The target was the endodeoxyribonuclease RusA, an enzyme that resolves Holliday junctions in DNA.

Target sequence: MKYSFTIPGRMRGLNEYIDSCRRNAKGGGRMKRKEQDWVVFCIRNKFRGVHIKHPVIIHYHWYEPNRRRDLDNIAGFGHKVIQDALVECGVLANDGWKEVCGFTDTFSVSQKEPYITVELEEVIR

Starting binder, a 63-residue miniprotein: MKKKYTIDVYLLRNQNDPSKLTGKLQLLDEDDDVLASVNVTFPKPEESPDFAKESIEIEVDEQ

Predicted structure:
């Protein structure tokens, strides 16, 4: 079974997160909390009482405003933020290998409206 | 003594009912602990944006 939701806007990049951590002991935590809160809001906007019991593969589809950011910079922080948000919402019980057995990334350009589509694919045994 | 608070404002077009807009306002203290939170859903005004993510810092004098 597949579940999907959309996160409007551009996710903060891995380099931004690292820089925030280096400048201030609390800066990285605050950046992550704000990004995670937005994702939680997006998840709860789409899902009502969804609790996935089988392992998932997470398919991230990143729609960037341009091609200026390297791909690992785009996705590196966002993977942690989005998976933690899914756990916080109870959609996933945890983000270990039992719950998340893989993920994929695709990258495209959407000049007017950057966004992320997140698809959770259950791996049924 | 002055204390800082943050109001986070989230708006999103409902992903299951595009005629609706869902909003959340959160009040946070200086440690980013949530002091209050309100969620609302209402008909989407024609001229409104499809989403918004804003933070407003406020200072309050404590007596």
């Amino acid at each position: 079974m597949k579940y999907s939701f959309t996160i409007p806007g551009r996710m903060r990049g891995l380099n931004e997160y690292i820089d925030s951590c280096r400048r201030n002991a609390k800066g990285g935590g605050r950046m992550k909390r704000k990004e995670q809160d937005w994702v939680v809001f997006c998840i709860r906007n789409k899902f009502r009482g969804v609790h996935i019991k089988h392992p998932v593969i997470i398919h991230y589809h990143w729609y960037e405003p341009n091609r200026r950011r390297d791909l690992d910079n785009i996705a590196g922080f966002g993977h942690k933020v989005i998976q933690d948000a899914l756990v916080e919402c109870g959609v996933l019980a945890n983000d270990g290998w039992k719950e998340v057995c893989g993920f994929t990334d695709t990258f495209s350009v959407s000049q007017k409206e950057p966004y992320i589509t997140v698809e959770l694919e259950e791996v049924i045994r | 003594m002055k204390k800082k608070y943050t109001i986070d404002v989230y708006l999103l077009r409902n992903q299951n009912d595009p005629s609706k807009l869902t909003g959340k306002l959160q009040l946070l203290d200086e440690d980013d602990d949530v002091l209050a939170s309100v969620n609302v859903t209402f008909p989407k005004p024609e001229e409104s944006p499809d989403f918004a993510k804003e933070s407003i810092e406020i200072e309050v004098d404590e007596q």

The site centered on a helical stretch of the target bearing W38 and F41 among polar residues such as R30, K34, D37, N45 and K46, with T6, P8 and G9 alongside. All structures and binding effects were computed, and none was tested experimentally. Each variant was compared with the reference, the best design up to that point. Mutations always denote binder residues.

Round 1 tested T22E/K53I. Binder T22 lay against target F41 and hydrogen-bonded to N45, while K53 paired with target E35 and rested on W38. Predicted affinity was compromised. No reliable complex emerged, and the cost may have come from disturbing two polar contacts together.

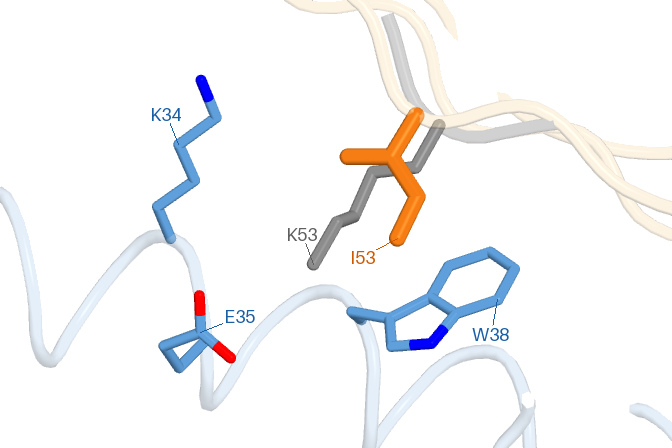
K53I near target K34, E35 and W38, with the old side chain gray, the new one orange and target residues blue. The close-ups each come from a single predicted structure, whose polar contacts are dashed; some don't hold up in repeat predictions, and the text doesn't count them.

In round 2, Y10V/E30Q altered a tyrosine lying across target D37, W38 and F41, and a loop residue whose backbone hydrogen-bonded to target R30. Predicted binding fell sharply. The binder could not be placed with confidence, plausibly because valine covered too little of the aromatic patch.

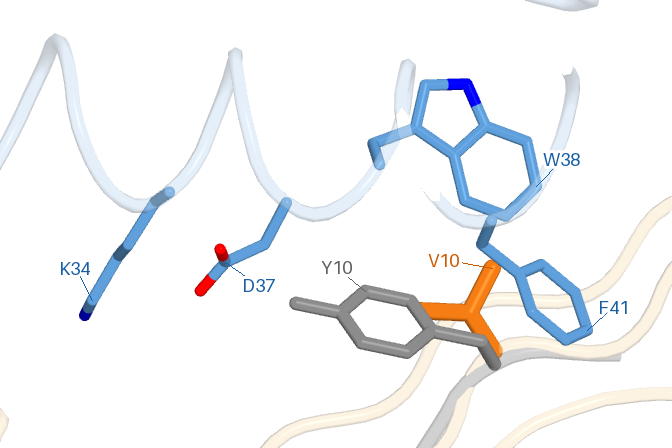
Y10V, overlaid on the reference pose, near target D37, W38 and F41.

Round 3 combined F51Y, at a ring touching target P8, G9 and W38, with K53I, at the lysine contacting E35 and W38. Computed affinity was higher, and the variant became the reference. Y51 kept the same partners, while I53 gave up the salt bridge but stayed on W38. Nonpolar packing there may have sufficed, although neither mutation could be credited alone.

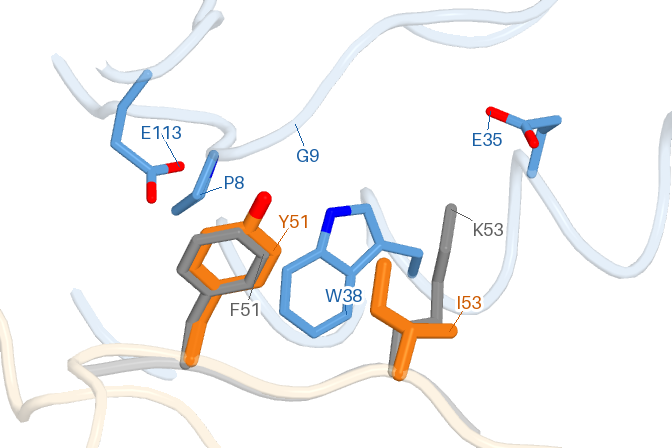
F51Y/K53I near target P8, G9, E35 and W38.

Round 4 introduced R13N/D32N. Binder R13 grazed target N45, and D32 formed a salt bridge with R30. The modeled interaction was much weaker. No dependable pose was found, and removing the charge that complemented R30 was one possible cause.

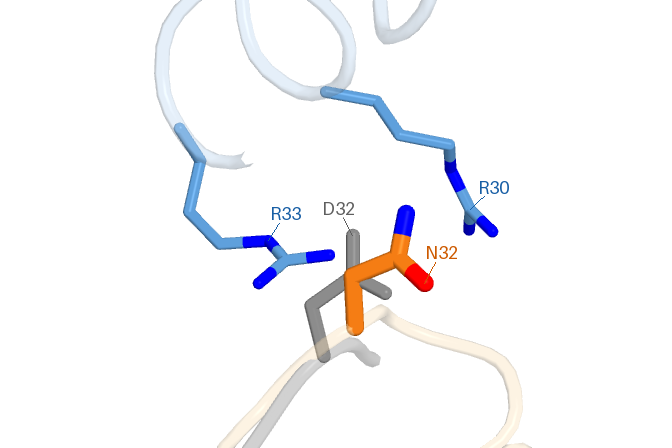
D32N, overlaid on the reference pose, near target R30 and R33.

L11W/L12F followed in round 5. Binder L11 only brushed target W38 and F41, whereas L12 nestled among P8, W38, F41, C42 and N45. The calculation suggested far poorer binding. The binding mode was unresolved, but the enclosed space around L12 may have been too tight for a ring.

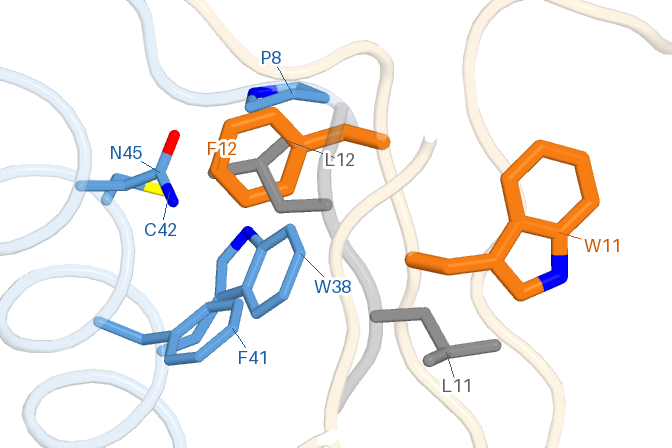
L11W/L12F near target P8, W38, F41, C42 and N45.

Round 6 tested D8S/Q15R/K24F. Binder D8 paired with target K34 near the like-charged D37, and K24 lay on F41. Q15 hydrogen-bonded to the target's T6 backbone and, through its own backbone, to N45, and also touched K46. Predicted affinity was severely compromised. Without a trustworthy complex the cause was uncertain, though arginine may have fitted poorly beside K46.

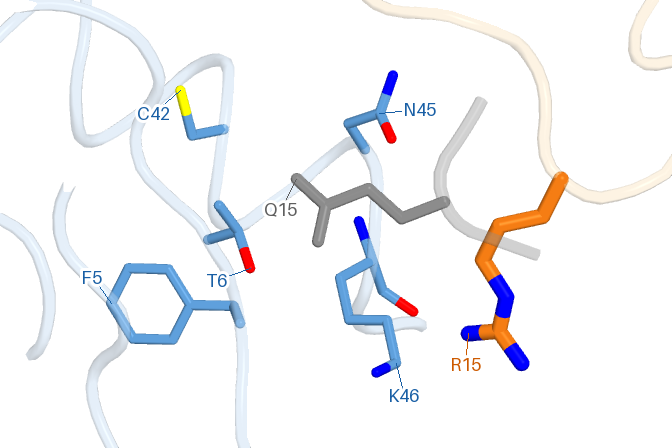
Q15R, overlaid on the reference pose, near target T6, N45 and K46.

In round 7, Y10N/N14T/N16M replaced the tyrosine on target D37, W38 and F41, an asparagine skimming N45, and another that touched K46 and hydrogen-bonded to its backbone. Computed binding was far down. No clear pose emerged, consistent with losing both aromatic packing and a loop anchor.

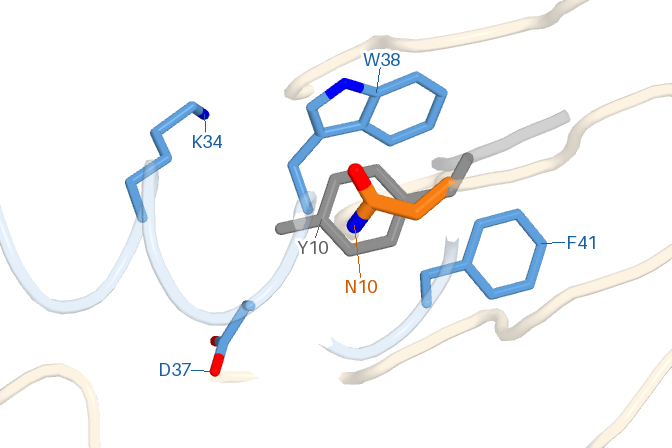
Y10N, overlaid on the reference pose, near target D37, W38 and F41.

Round 8 paired K24R, at the lysine on target F41, with Y51L, at the ring on P8, G9 and W38. Predicted affinity was much lower. The placement was unreliable, perhaps because leucine could not reproduce the ring's flat contact surface.

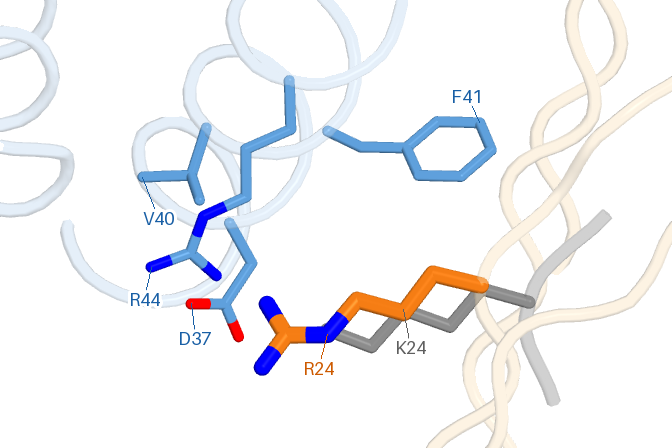
K24R, overlaid on the reference pose, near target D37, F41 and R44.

Round 9 applied L12F/Q15S/Y51I to the enclosed leucine, the glutamine bonded to the target's T6 backbone, and the tyrosine on P8, G9 and W38. The interaction was expected to be far weaker. No convincing complex formed, and with three well-engaged side chains reshaped, any could have been responsible.

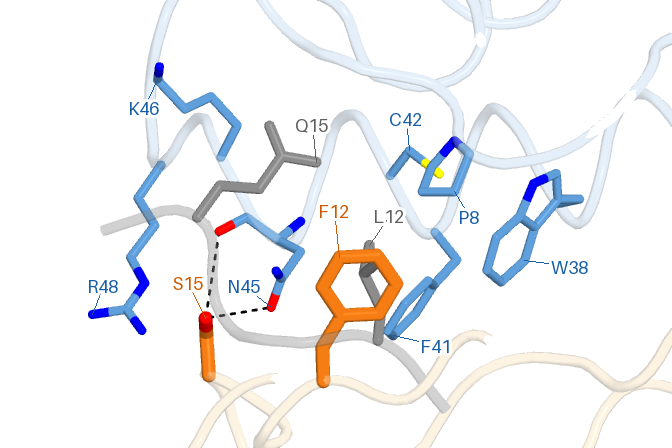
L12F/Q15S near target P8, W38, F41, N45 and K46.

Round 10 tested Y10W/N16Y/A52H. Binder Y10 covered target D37, W38 and F41, N16 held K46, and A52 had marginal contact with W38. Modeling indicated much poorer binding. It gave no secure pose, possibly because three larger side chains crowded the interface.

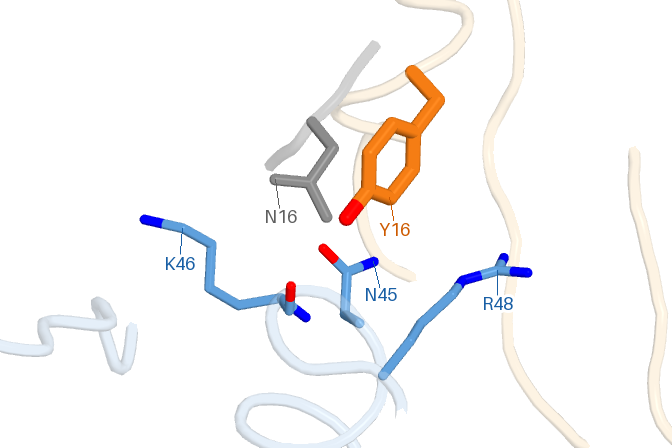
N16Y, overlaid on the reference pose, near target N45, K46 and R48.

In round 11, L12F/I53M/S55D changed the enclosed leucine, the isoleucine on target W38, and a serine hydrogen-bonded to K34. Estimated affinity suffered greatly. The pose was again uncertain, and the recurrence of L12F strengthened the suspicion of crowding at that position.

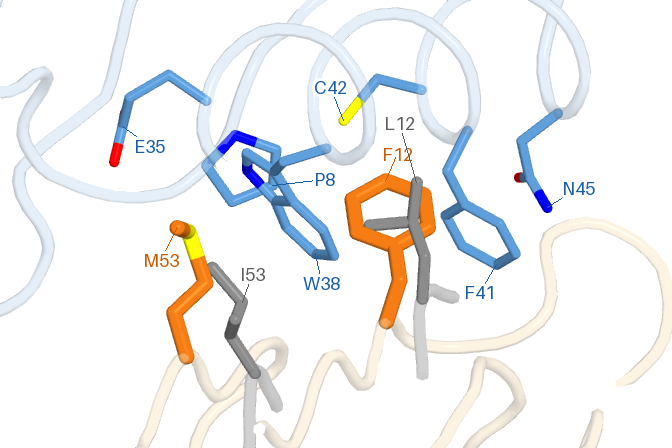
L12F/I53M near target P8, E35, W38 and F41.

Round 12 introduced L28M/E30A. Binder L28 had no persistent target contact, and E30 now only grazed target R30. Predicted binding was essentially flat, and the reference was kept. M28 stayed unengaged and A30 remained marginal, suggesting that neither side chain contributed much.

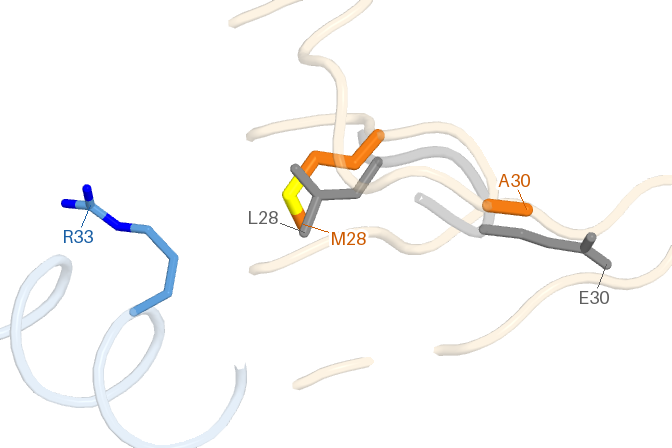
L28M/E30A near target R33.

Round 13 tested R13V/S55A, at the arginine brushing target N45 and the serine bonded to K34. Computed affinity was similar, leaving the reference unchanged. A55 lost its hydrogen bond, while the V13 backbone gained one to N45. Binder T22 also bonded to N45 but left F41. These gains and losses may have offset each other.

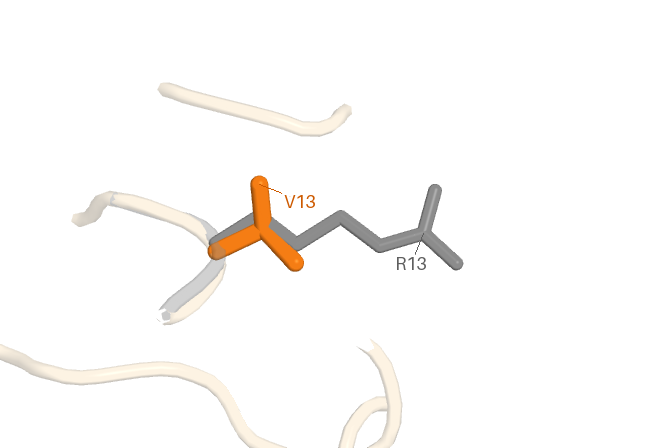
R13V, with no target residue close enough to be drawn.

In round 14, N14D/T22E/S55T altered residues that respectively skimmed target N45, lay on F41 and hydrogen-bonded to K34. The modeled interaction was stronger, and this variant became the reference. T55 kept the K34 bond, D14 still skimmed N45, and E22 lightly touched F41 and N45. The contacts did not explain the gain, although added negative charge may have suited this basic surface. T22E and K53I, unfavorable as a pair in round 1, were thus compatible in this background.

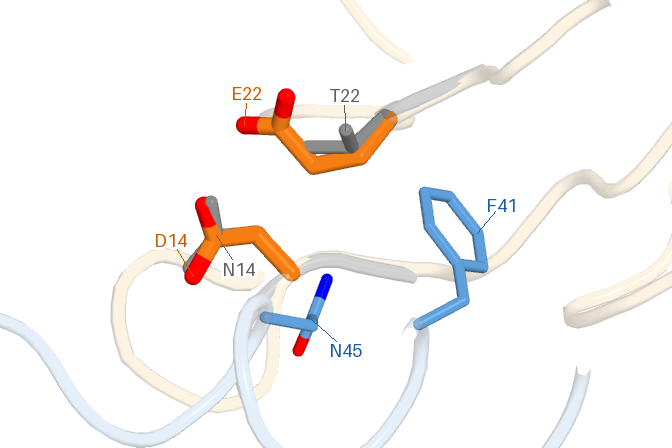
N14D/T22E near target F41 and N45.

Round 15 tested Y10F/G23I/E47G. Binder Y10 lay on target D37, W38 and F41, G23 grazed F41, and E47 had no lasting contact. The calculation suggested far better binding, and all three mutations were carried forward. F10 kept the same partners, I23 remained peripheral, and G47 stayed unengaged. Elsewhere, binder E22 settled on F41 and N16 on K46, while D8 lost its K34 salt bridge and lay near D37. Phenylalanine may have suited the aromatic patch better, or isoleucine may have stabilized its strand, but the effects were not separated.

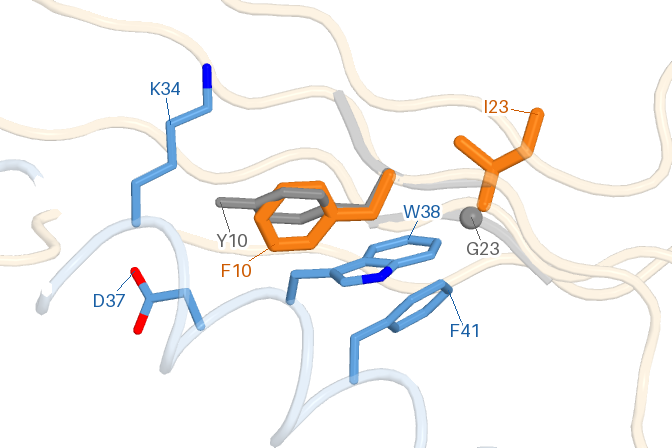
Y10F/G23I near target K34, D37, W38 and F41.

Round 16 applied F10T/R13V/L28Q to the ring on target D37, W38 and F41 and to residues lightly touching N45 and R33, respectively. Predicted affinity was heavily compromised. T10 still reached W38 and F41 but not D37, V13 stayed marginal, and Q28 lost contact. Binder Q26 lost a hydrogen bond to D37, although D8 regained K34 and K24 no longer lay near the like-charged R44. Since R13V had been tolerated in round 13, loss of the ring was the likeliest cause.

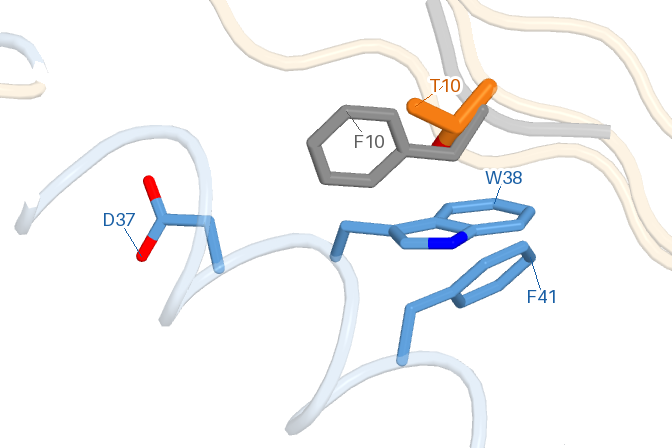
F10T near target D37, W38 and F41.

Round 17 combined L12F, at the leucine among target P8, W38, F41, C42 and N45, with N16Y, at the asparagine holding K46. Computed binding dropped steeply. No reliable pose was obtained, as with every earlier variant carrying either mutation, which pointed to poor tolerance of added bulk at one or both positions.

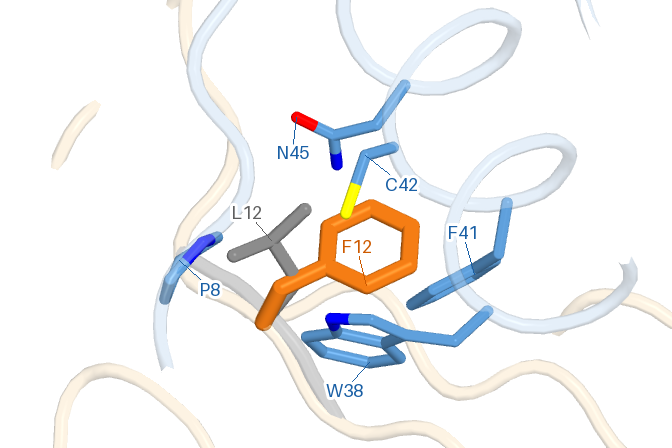
L12F, overlaid on the reference pose, near target P8, W38, F41 and C42.

The best design came from round 15 and carried Y10F/N14D/T22E/G23I/E47G/F51Y/K53I/S55T. It had a confidently modeled interface and was predicted to bind far better than the starting binder.

Final sequence: MKKKYTIDVFLLRDQNDPSKLEIKLQLLDEDDDVLASVNVTFPKPEGSPDYAIETIEIEVDEQ

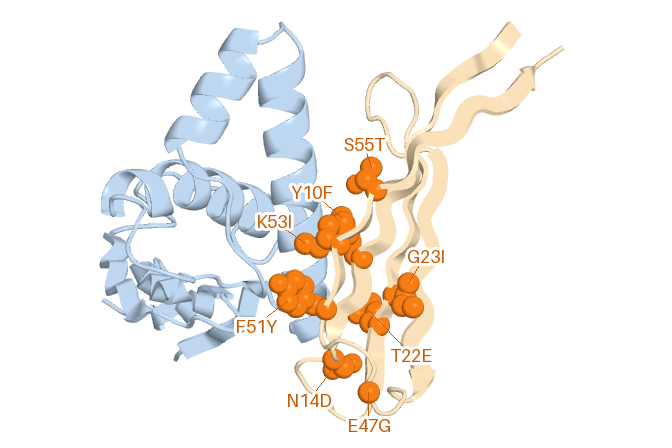
The final complex, with the target pale blue, the binder pale orange and side chains differing from the start as orange spheres.

Overall, the predictions favored a nonpolar core around target W38 and F41, with phenylalanine at binder position 10, leucine at 12, an aromatic ring at 51 and isoleucine at 53. Around it, they favored keeping binder Q15 and N16 for hydrogen bonds to the target backbone, E22 against F41 and N45, and T55 bonded to K34. Binder D31 and D32 supplied acidic partners for target K26 and R30, and Q26 bonded to D37. Disfavored variants included those with small residues or tryptophan at position 10, phenylalanine at 12, aliphatic residues at 51, replacements of Q15 or N16, or a neutral residue at 32. Because every mutation was tested alongside others, these preferences remained inferences.